The target is the plasmid stabilization protein ParE from Caulobacteraceae: MRRLEIARKARRDIDHLLWESQKLHGPRAAERYQRLISVAFSDLRSDPACPTSRPGEIGDLRLYALRVPARRLKGADRVSAPPHVVAYRFDDDRVMILRLLHEAMDLPDHLRLAASAEDGEA

The starting binder is a nanobody (VHH): QVQLQESGGGLVQAGGSLRLSCAASGTIFDINVMGWYRQAPGKEREFVATIYEGGRTYYADSVKGRFTISRDNAKNTVYLQMNSLKPEDTAVYYCAVNLILSPDSAYWGQGTQVTVSS

A model of the two together, with the target as the first chain:
Amino acid sequence: MRRLEIARKARRDIDHLLWESQKLHGPRAAERYQRLISVAFSDLRSDPACPTSRPGEIGDLRLYALRVPARRLKGADRVSAPPHVVAYRFDDDRVMILRLLHEAMDLPDHLRLAASAEDGEA
Amino acid sequence: QVQLQESGGGLVQAGGSLRLSCAASGTIFDINVMGWYRQAPGKEREFVATIYEGGRTYYADSVKGRFTISRDNAKNTVYLQMNSLKPEDTAVYYCAVNLILSPDSAYWGQGTQVTVSS
């Protein structure tokens, strides 16, 4: 498997998302969302070019919706209709997680910012 | 493997204070969530407090205003300052941490006993 690297902006995205989930839906909901994110990252480490991800229209960025791994989480682990998308890059050695963005955001603008910030925030 | 070492438990009179600490060691890359849970005899383990890497916190209603969670990211250590303790706070207190790079569930400490006498 490739190494996984998480940019500082992505870490902040995850913190905010999990804190908000806990505040709105309690600690168990935040725990389920944490697990969903970890499963998504494991999927990308295993196959970052998988058919269920897509090009992000900006450079070599790719997008992986959390709804994809969510289909495999059932029962006590279930997360219903997660609205977030992982923005990432990869090369032969690593997968670089750049952002976790809500699908309702203007993704092209946020992805351009993620691409330009990689060197300063990683 | 992450190892967690809790400390600071003990016996205290109602109205008193205790400070719990939990240091994480071992193979640690990025701990993004740290927290405290407690379990009284014969009861289910319950959430007490959470602190995120960026410093945001969340508390159970039963401890809000009396307990304060904090963390030292450089030492991978989480603290719980417990003030105005009540007999119903008597429990084994467990720290828990999540690693952002691990797909598995949280790592748990062995627990430290807190006993509040009336």

Residues are numbered sequentially along each chain, not by an antibody scheme. The site on ParE is mostly helical. The binder's CDR2 lies along target residues R11 to K23, CDR3 reaches target S38 and the hydrophobic L4, I6 and I14, and CDR1 and the framework meet target Q34, E31, Q22 and P27. All structures, and all verdicts on whether binding rises, falls or holds, come from computation rather than measurement. Each round mutates the reference, the best design so far.

The first round makes R56T in CDR2, where the arginine lies against target H16 and W19. The variant is likely to bind far less avidly than the reference. No reliable pose emerges, but a short, branched threonine may cover this surface poorly.

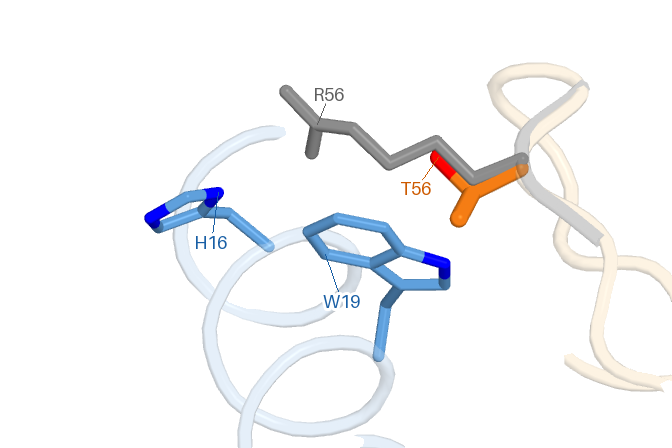
R56T overlaid on the reference pose near target H16 and W19, with the old side chain gray, the new one orange and target residues blue. Here and below, any dashes link polar atoms that lie close in one sampled model; some don't hold up in repeat predictions, and the text doesn't count them.

Round 2 makes Y52V+E53Y in CDR2. Y52 rests on target L18 and W19 and hydrogen bonds to Q22 and the L18 backbone. E53 forms a salt bridge with target R11, and its backbone bonds to D15 despite their like charges. ParE is predicted to find this a far looser partner. The binder cannot be placed with confidence, and either the lost ring or the lost charge could be responsible.

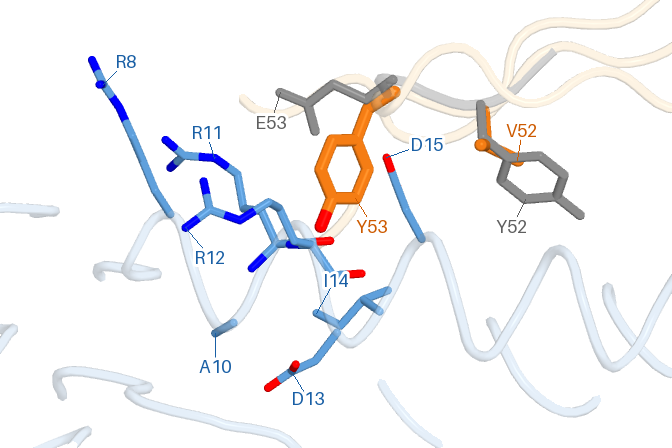
Y52V+E53Y overlaid on the reference pose, with target R11, R12, I14 and D15.

Round 3 combines Y52V+L101F+P103R. Besides Y52, this replaces CDR3's L101, which contacts target L4 and I6, and P103, which grazes target R35 and S38. The binder bearing all three falls far below the reference in predicted binding, again without a dependable pose. The shared Y52V is a suspect, though it is never tested alone.

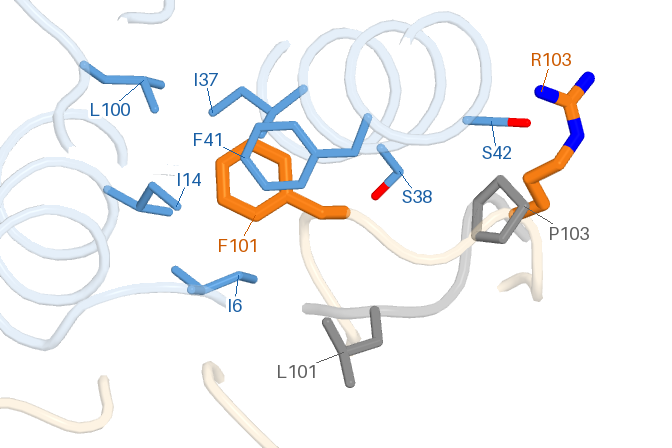
L101F and P103R overlaid on the reference pose, with target I6, I14, S38, F41 and S42.

Round 4 tries Y52F+S102H, removing the tyrosine hydroxyl and replacing a serine whose backbone bonds to target S38. Predicted binding drops sharply. F52 still packs against target L18 and W19 but loses the hydrogen bonds, while H102 only brushes S38. A new salt bridge from binder D104 to target R35 does not compensate. The polar bonds probably matter, though the two losses cannot be separated.

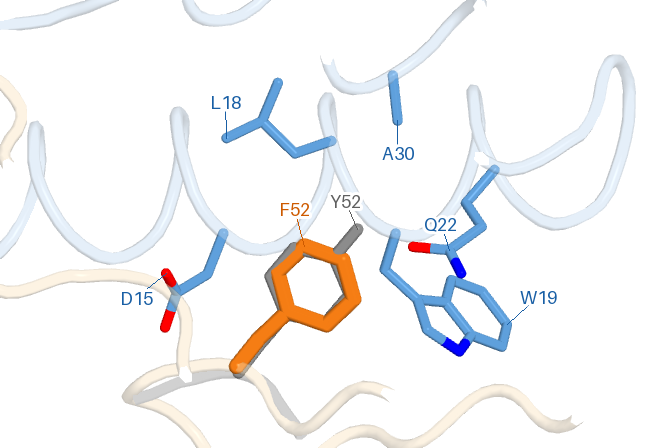
Y52F among target D15, L18, W19, Q22 and A30.

Round 5 makes I100L in CDR3, where isoleucine contacts target I6 and I14. The binder with I100L is expected to match the reference. Leucine keeps those contacts and reaches target F41, and backbone bonds appear from binder L100 to target S38 and from binder L99 to target Q34. This hydrophobic patch seems to accept either isomer, and I100 stays.

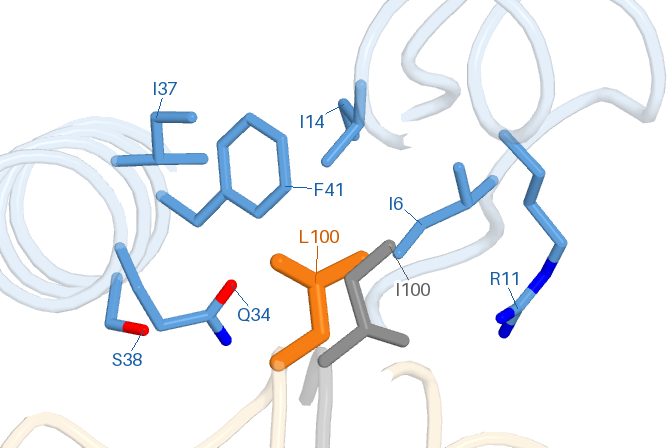
I100L beside target I6, I14, S38 and F41.

Round 6 makes T50L in CDR2, where threonine touches and hydrogen bonds to target Q22. The variant is likely to bind much less avidly than the reference, and it yields no trustworthy pose. Leucine cannot bond to the glutamine amide and may also be too bulky here.

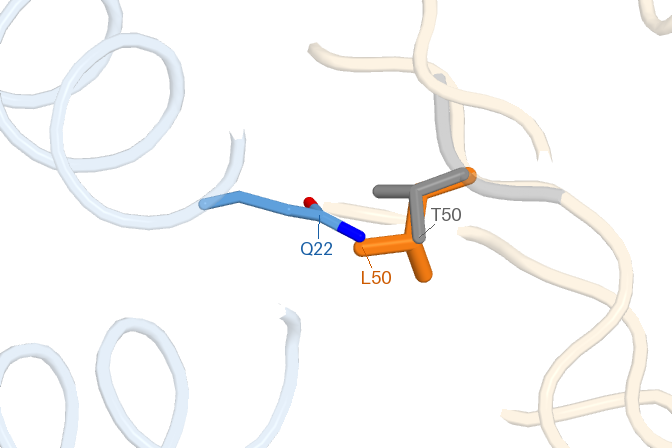
T50L overlaid on the reference pose beside target Q22.

Round 7 pairs F29D+I100Y. F29, in CDR1, has no steady target contact, while I100 sits on target I6 and I14. ParE is predicted to find this a tighter partner, and it becomes the reference. Y100 packs against target R11, I14 and D15 and hydrogen bonds to D15, while the D29 backbone bonds to R11. Binder P103 and D104 gain packing, although N32 loses its bond to target Q34 and E53 its bridge to R11. Tyrosine plausibly suits a boundary between hydrophobic and charged surface, but credit belongs to the pair.

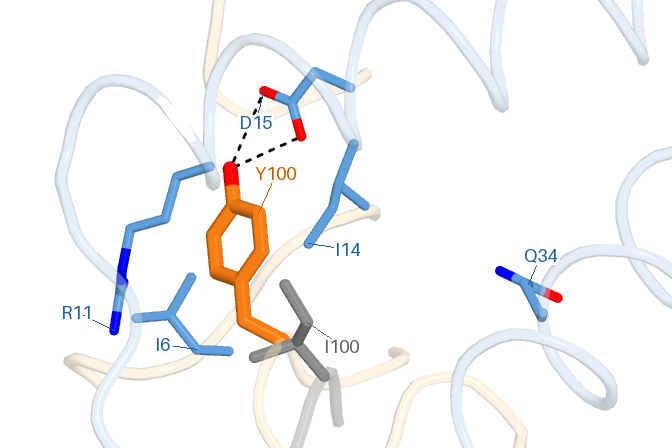
I100Y with target I6, R11, I14, D15 and Q34.

Round 8 makes R56S, at an arginine that now leans only on target W19. The binder bearing R56S underperforms the reference in the prediction. Serine still touches W19, and binder D104 loses a backbone bond to target S38. The local contacts explain little, though serine, like threonine, may be too short.

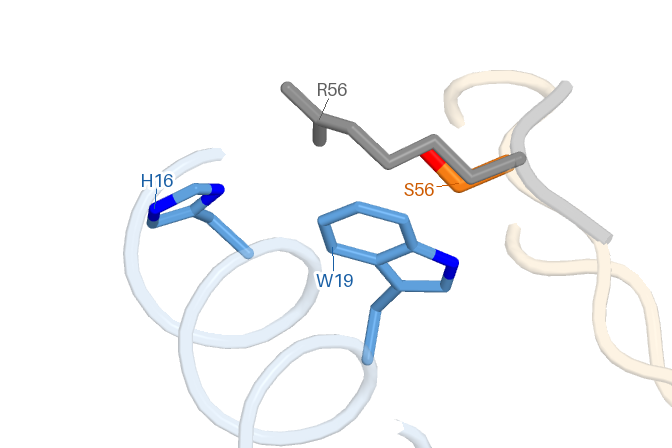
R56S near target H16 and W19.

Round 9 makes S105G, at a CDR3 residue with no steady target contact. Predicted binding goes up, and the mutation is carried forward. G105 merely skims target R35. Elsewhere, binder D30 meets target R11, Y37 bonds to target E31 and E53 regains its bridge to R11, while D29, Y100 and L101 shed contacts. The effect is probably indirect, with glycine letting the loop settle differently.

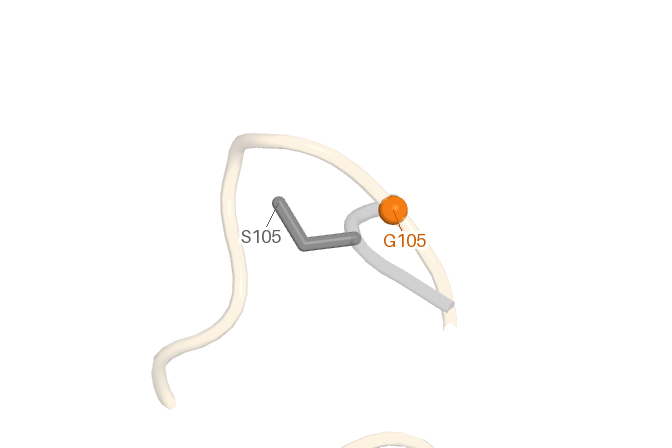
S105G, with the earlier binder overlaid on the new pose and no target residue near enough to draw.

Round 10 tries R56K+L101I. R56 rests on target W19, and L101 now lies against target L4, F41, S42 and R45. This binder is expected to underperform the reference. K56 keeps the W19 contact, but I101 no longer reaches R45. Branching nearer the backbone may fit this patch less well, although the lysine could also contribute.

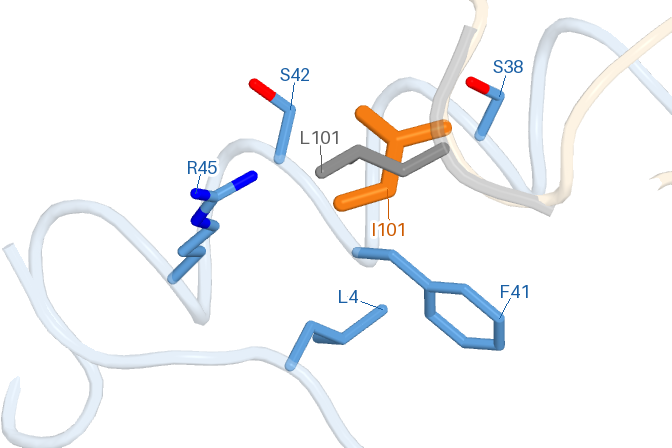
L101I with target L4, S38, F41, S42 and R45.

Round 11 makes R56M, again replacing the arginine on target W19. The variant is likely to bind about as well as the reference, which is retained. Methionine spreads across target D15, H16 and W19, suggesting that a long, flexible side chain can serve here without a positive charge.

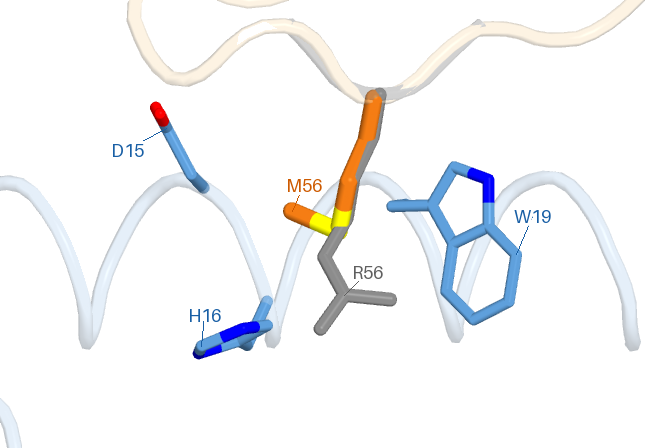
R56M with target D15, H16 and W19.

Round 12 combines G54L+N98Q+A106K. In CDR2, the G54 backbone bonds to target D15. In CDR3, N98 touches target Q34 and A106 has no steady contact. ParE is predicted to find this a tighter partner, so all three mutations enter the reference. L54 keeps the backbone bond and packs on target R11, R12 and D15. The longer Q98 hydrogen bonds to target Q34 and the E31 backbone, and K106 forms a salt bridge with E31. Binder R56 also bridges to target D15, while Y37 loses its bond to E31. Each new side chain appears to extend the interface, but their shares are unknown.

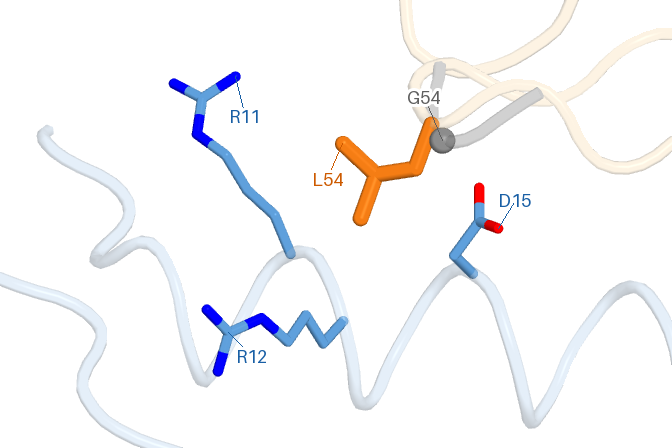
G54L beside target R11, R12 and D15.

Round 13 makes Q98N+Y100L+D104E. Q98 bonds to target E31 and Q34, Y100 now spans target I6, R11, I14 and F41, and D104 grazes target R35. The binder bearing these mutations falls below the reference in predicted binding. N98 lacks the hydrogen bonds, L100 keeps the hydrophobic contacts but misses R11, and E104 finds no steady partner. Binder R56 also loses its bridge to target D15. Shorter reach at 98 and 100 is a plausible cause.

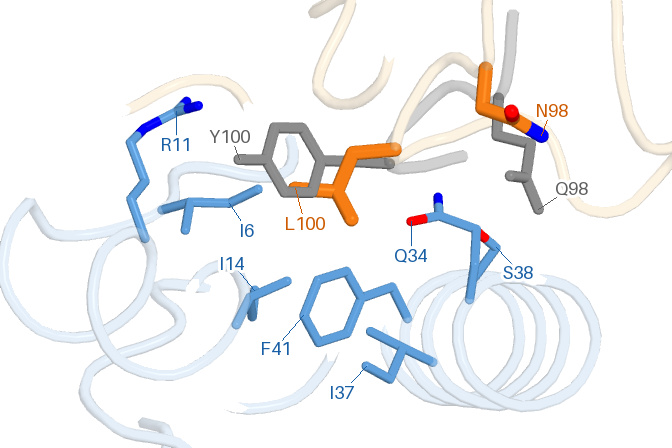
Y100L and Q98N with target I6, R11, I14, Q34 and F41.

Round 14 makes R56F+T57F+Y100Q. R56 bridges to target D15 and packs on H16 and W19, the T57 backbone bonds to W19, and Y100 covers the patch around target I14. Predicted binding goes down steeply. F56 packs but cannot form the salt bridge, F57 retains the backbone bond, and Q100 loses target R11 and I14. Binder N32 and S102 also lose hydrogen bonds. Glutamine may be too polar for this patch, though the added rings could share the blame.

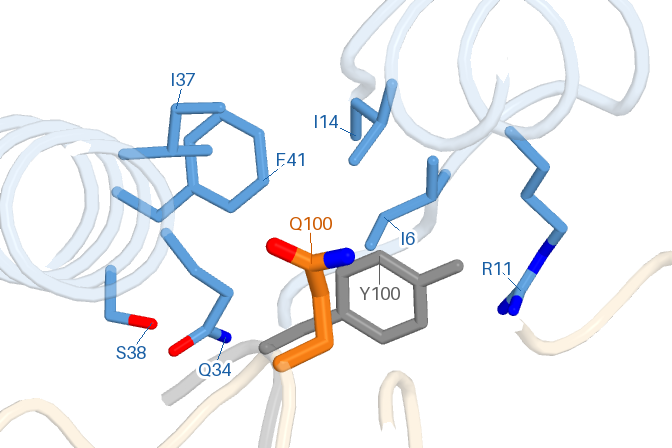
Y100Q with target I6, R11, I14, S38 and F41.

Round 15 tries E53R+R56S+Q98N, replacing the salt-bridge partners of target R11 and D15 and the glutamine bonded to target E31 and Q34. This binder is expected to fall far short of the reference. R53 puts a positive charge beside R11, S56 touches only W19, and N98 again lacks the hydrogen bonds. Repulsion probably compounds the cost of two shortened side chains.

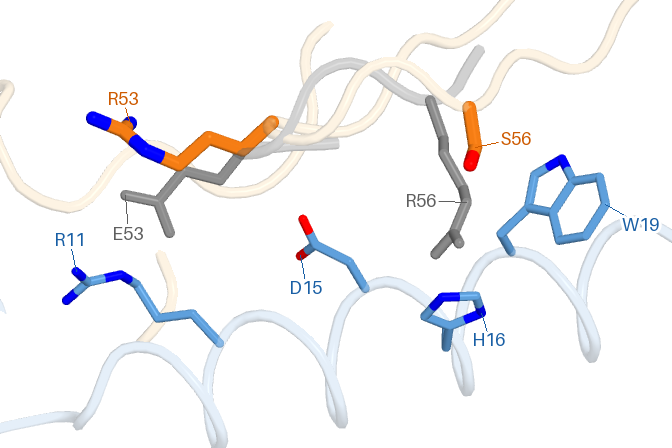
R56S and E53R with target R11, D15, H16 and W19.

Round 16 makes Y52H+E53R+Y58H in CDR2. Y52 bonds to target L18 and Q22, E53 pairs with target R11, and Y58 rests on target Q22 and K23. The variant is likely to bind far less avidly than the reference. No convincing pose is found, so the smaller rings and the reversed charge all remain possible causes.

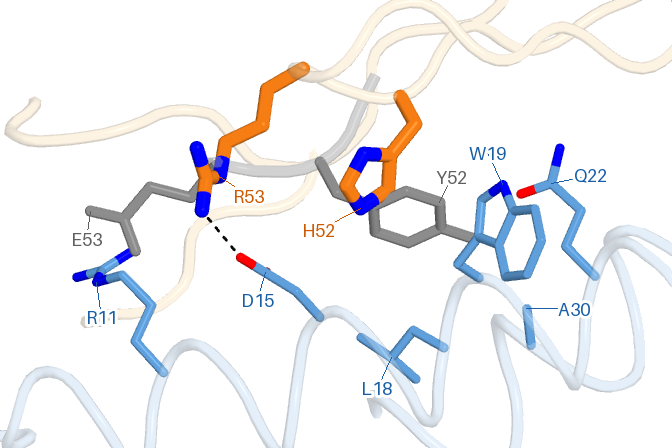
Y52H and E53R overlaid on the reference pose, with target R11, D15, L18, W19 and Q22.

Round 17 makes R56N, at the arginine that bridges to target D15 and lies on H16 and W19. ParE is predicted to find this an essentially unchanged partner, and R56 stays. Asparagine hydrogen bonds to D15 and still touches W19, so a neutral bond can apparently replace the salt bridge.

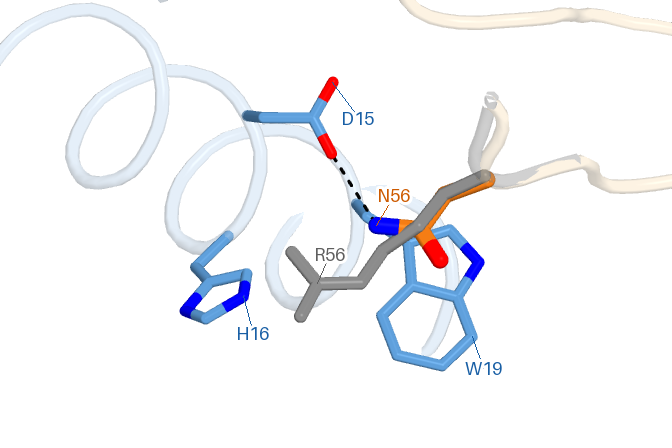
R56N with target D15, H16 and W19.

The best design overall is that of round 12, which carries F29D+G54L+N98Q+I100Y+S105G+A106K and is predicted to bind far better than the start, with a confidently modelled interface.

Its sequence is: QVQLQESGGGLVQAGGSLRLSCAASGTIDDINVMGWYRQAPGKEREFVATIYELGRTYYADSVKGRFTISRDNAKNTVYLQMNSLKPEDTAVYYCAVQLYLSPDGKYWGQGTQVTVSS

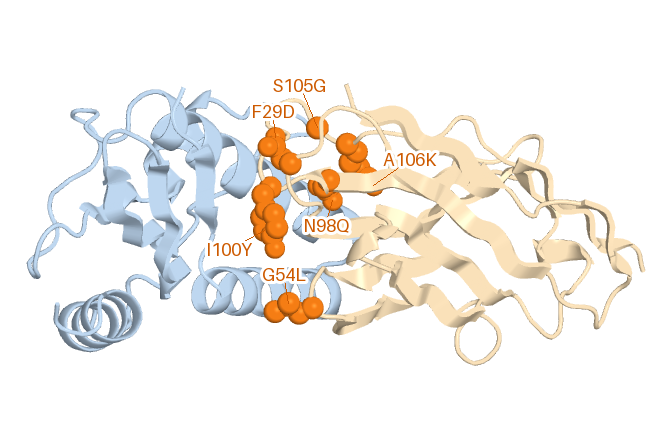
The final complex, with the target pale blue, the binder pale orange and side chains that differ from the start shown as orange spheres.

Against ParE, the predictions favor a CDR2 that combines packing with polar bonds. They favor keeping the small, hydrogen-bonding T50 beside target Q22, the ring and hydroxyl of Y52 at target L18, W19 and Q22, and the acidic E53 opposite target R11. Every variant altering these positions fares far worse, although only T50L is tested alone. Position 56 is more tolerant: arginine, methionine and asparagine, each able to reach target D15 as well as W19, fare alike.

In CDR3, the predictions favor a large, mostly hydrophobic side chain at 100 against target I6, I14 and F41, leucine at 101 by target L4 and F41, and glycine at 105. Backbone bonds to target Q34 and S38 hold this loop in the model. Y100 arrives together with D29, and L54, Q98 and K106 are likewise favored as a group, covering target R11 and R12 and supplying partners for E31 and Q34. The predictions disfavor leucine at 50 and serine or threonine at 56 and, on the weaker evidence of combined mutations, replacing Y52, placing a positive charge at 53, shortening Q98 or putting glutamine at 100.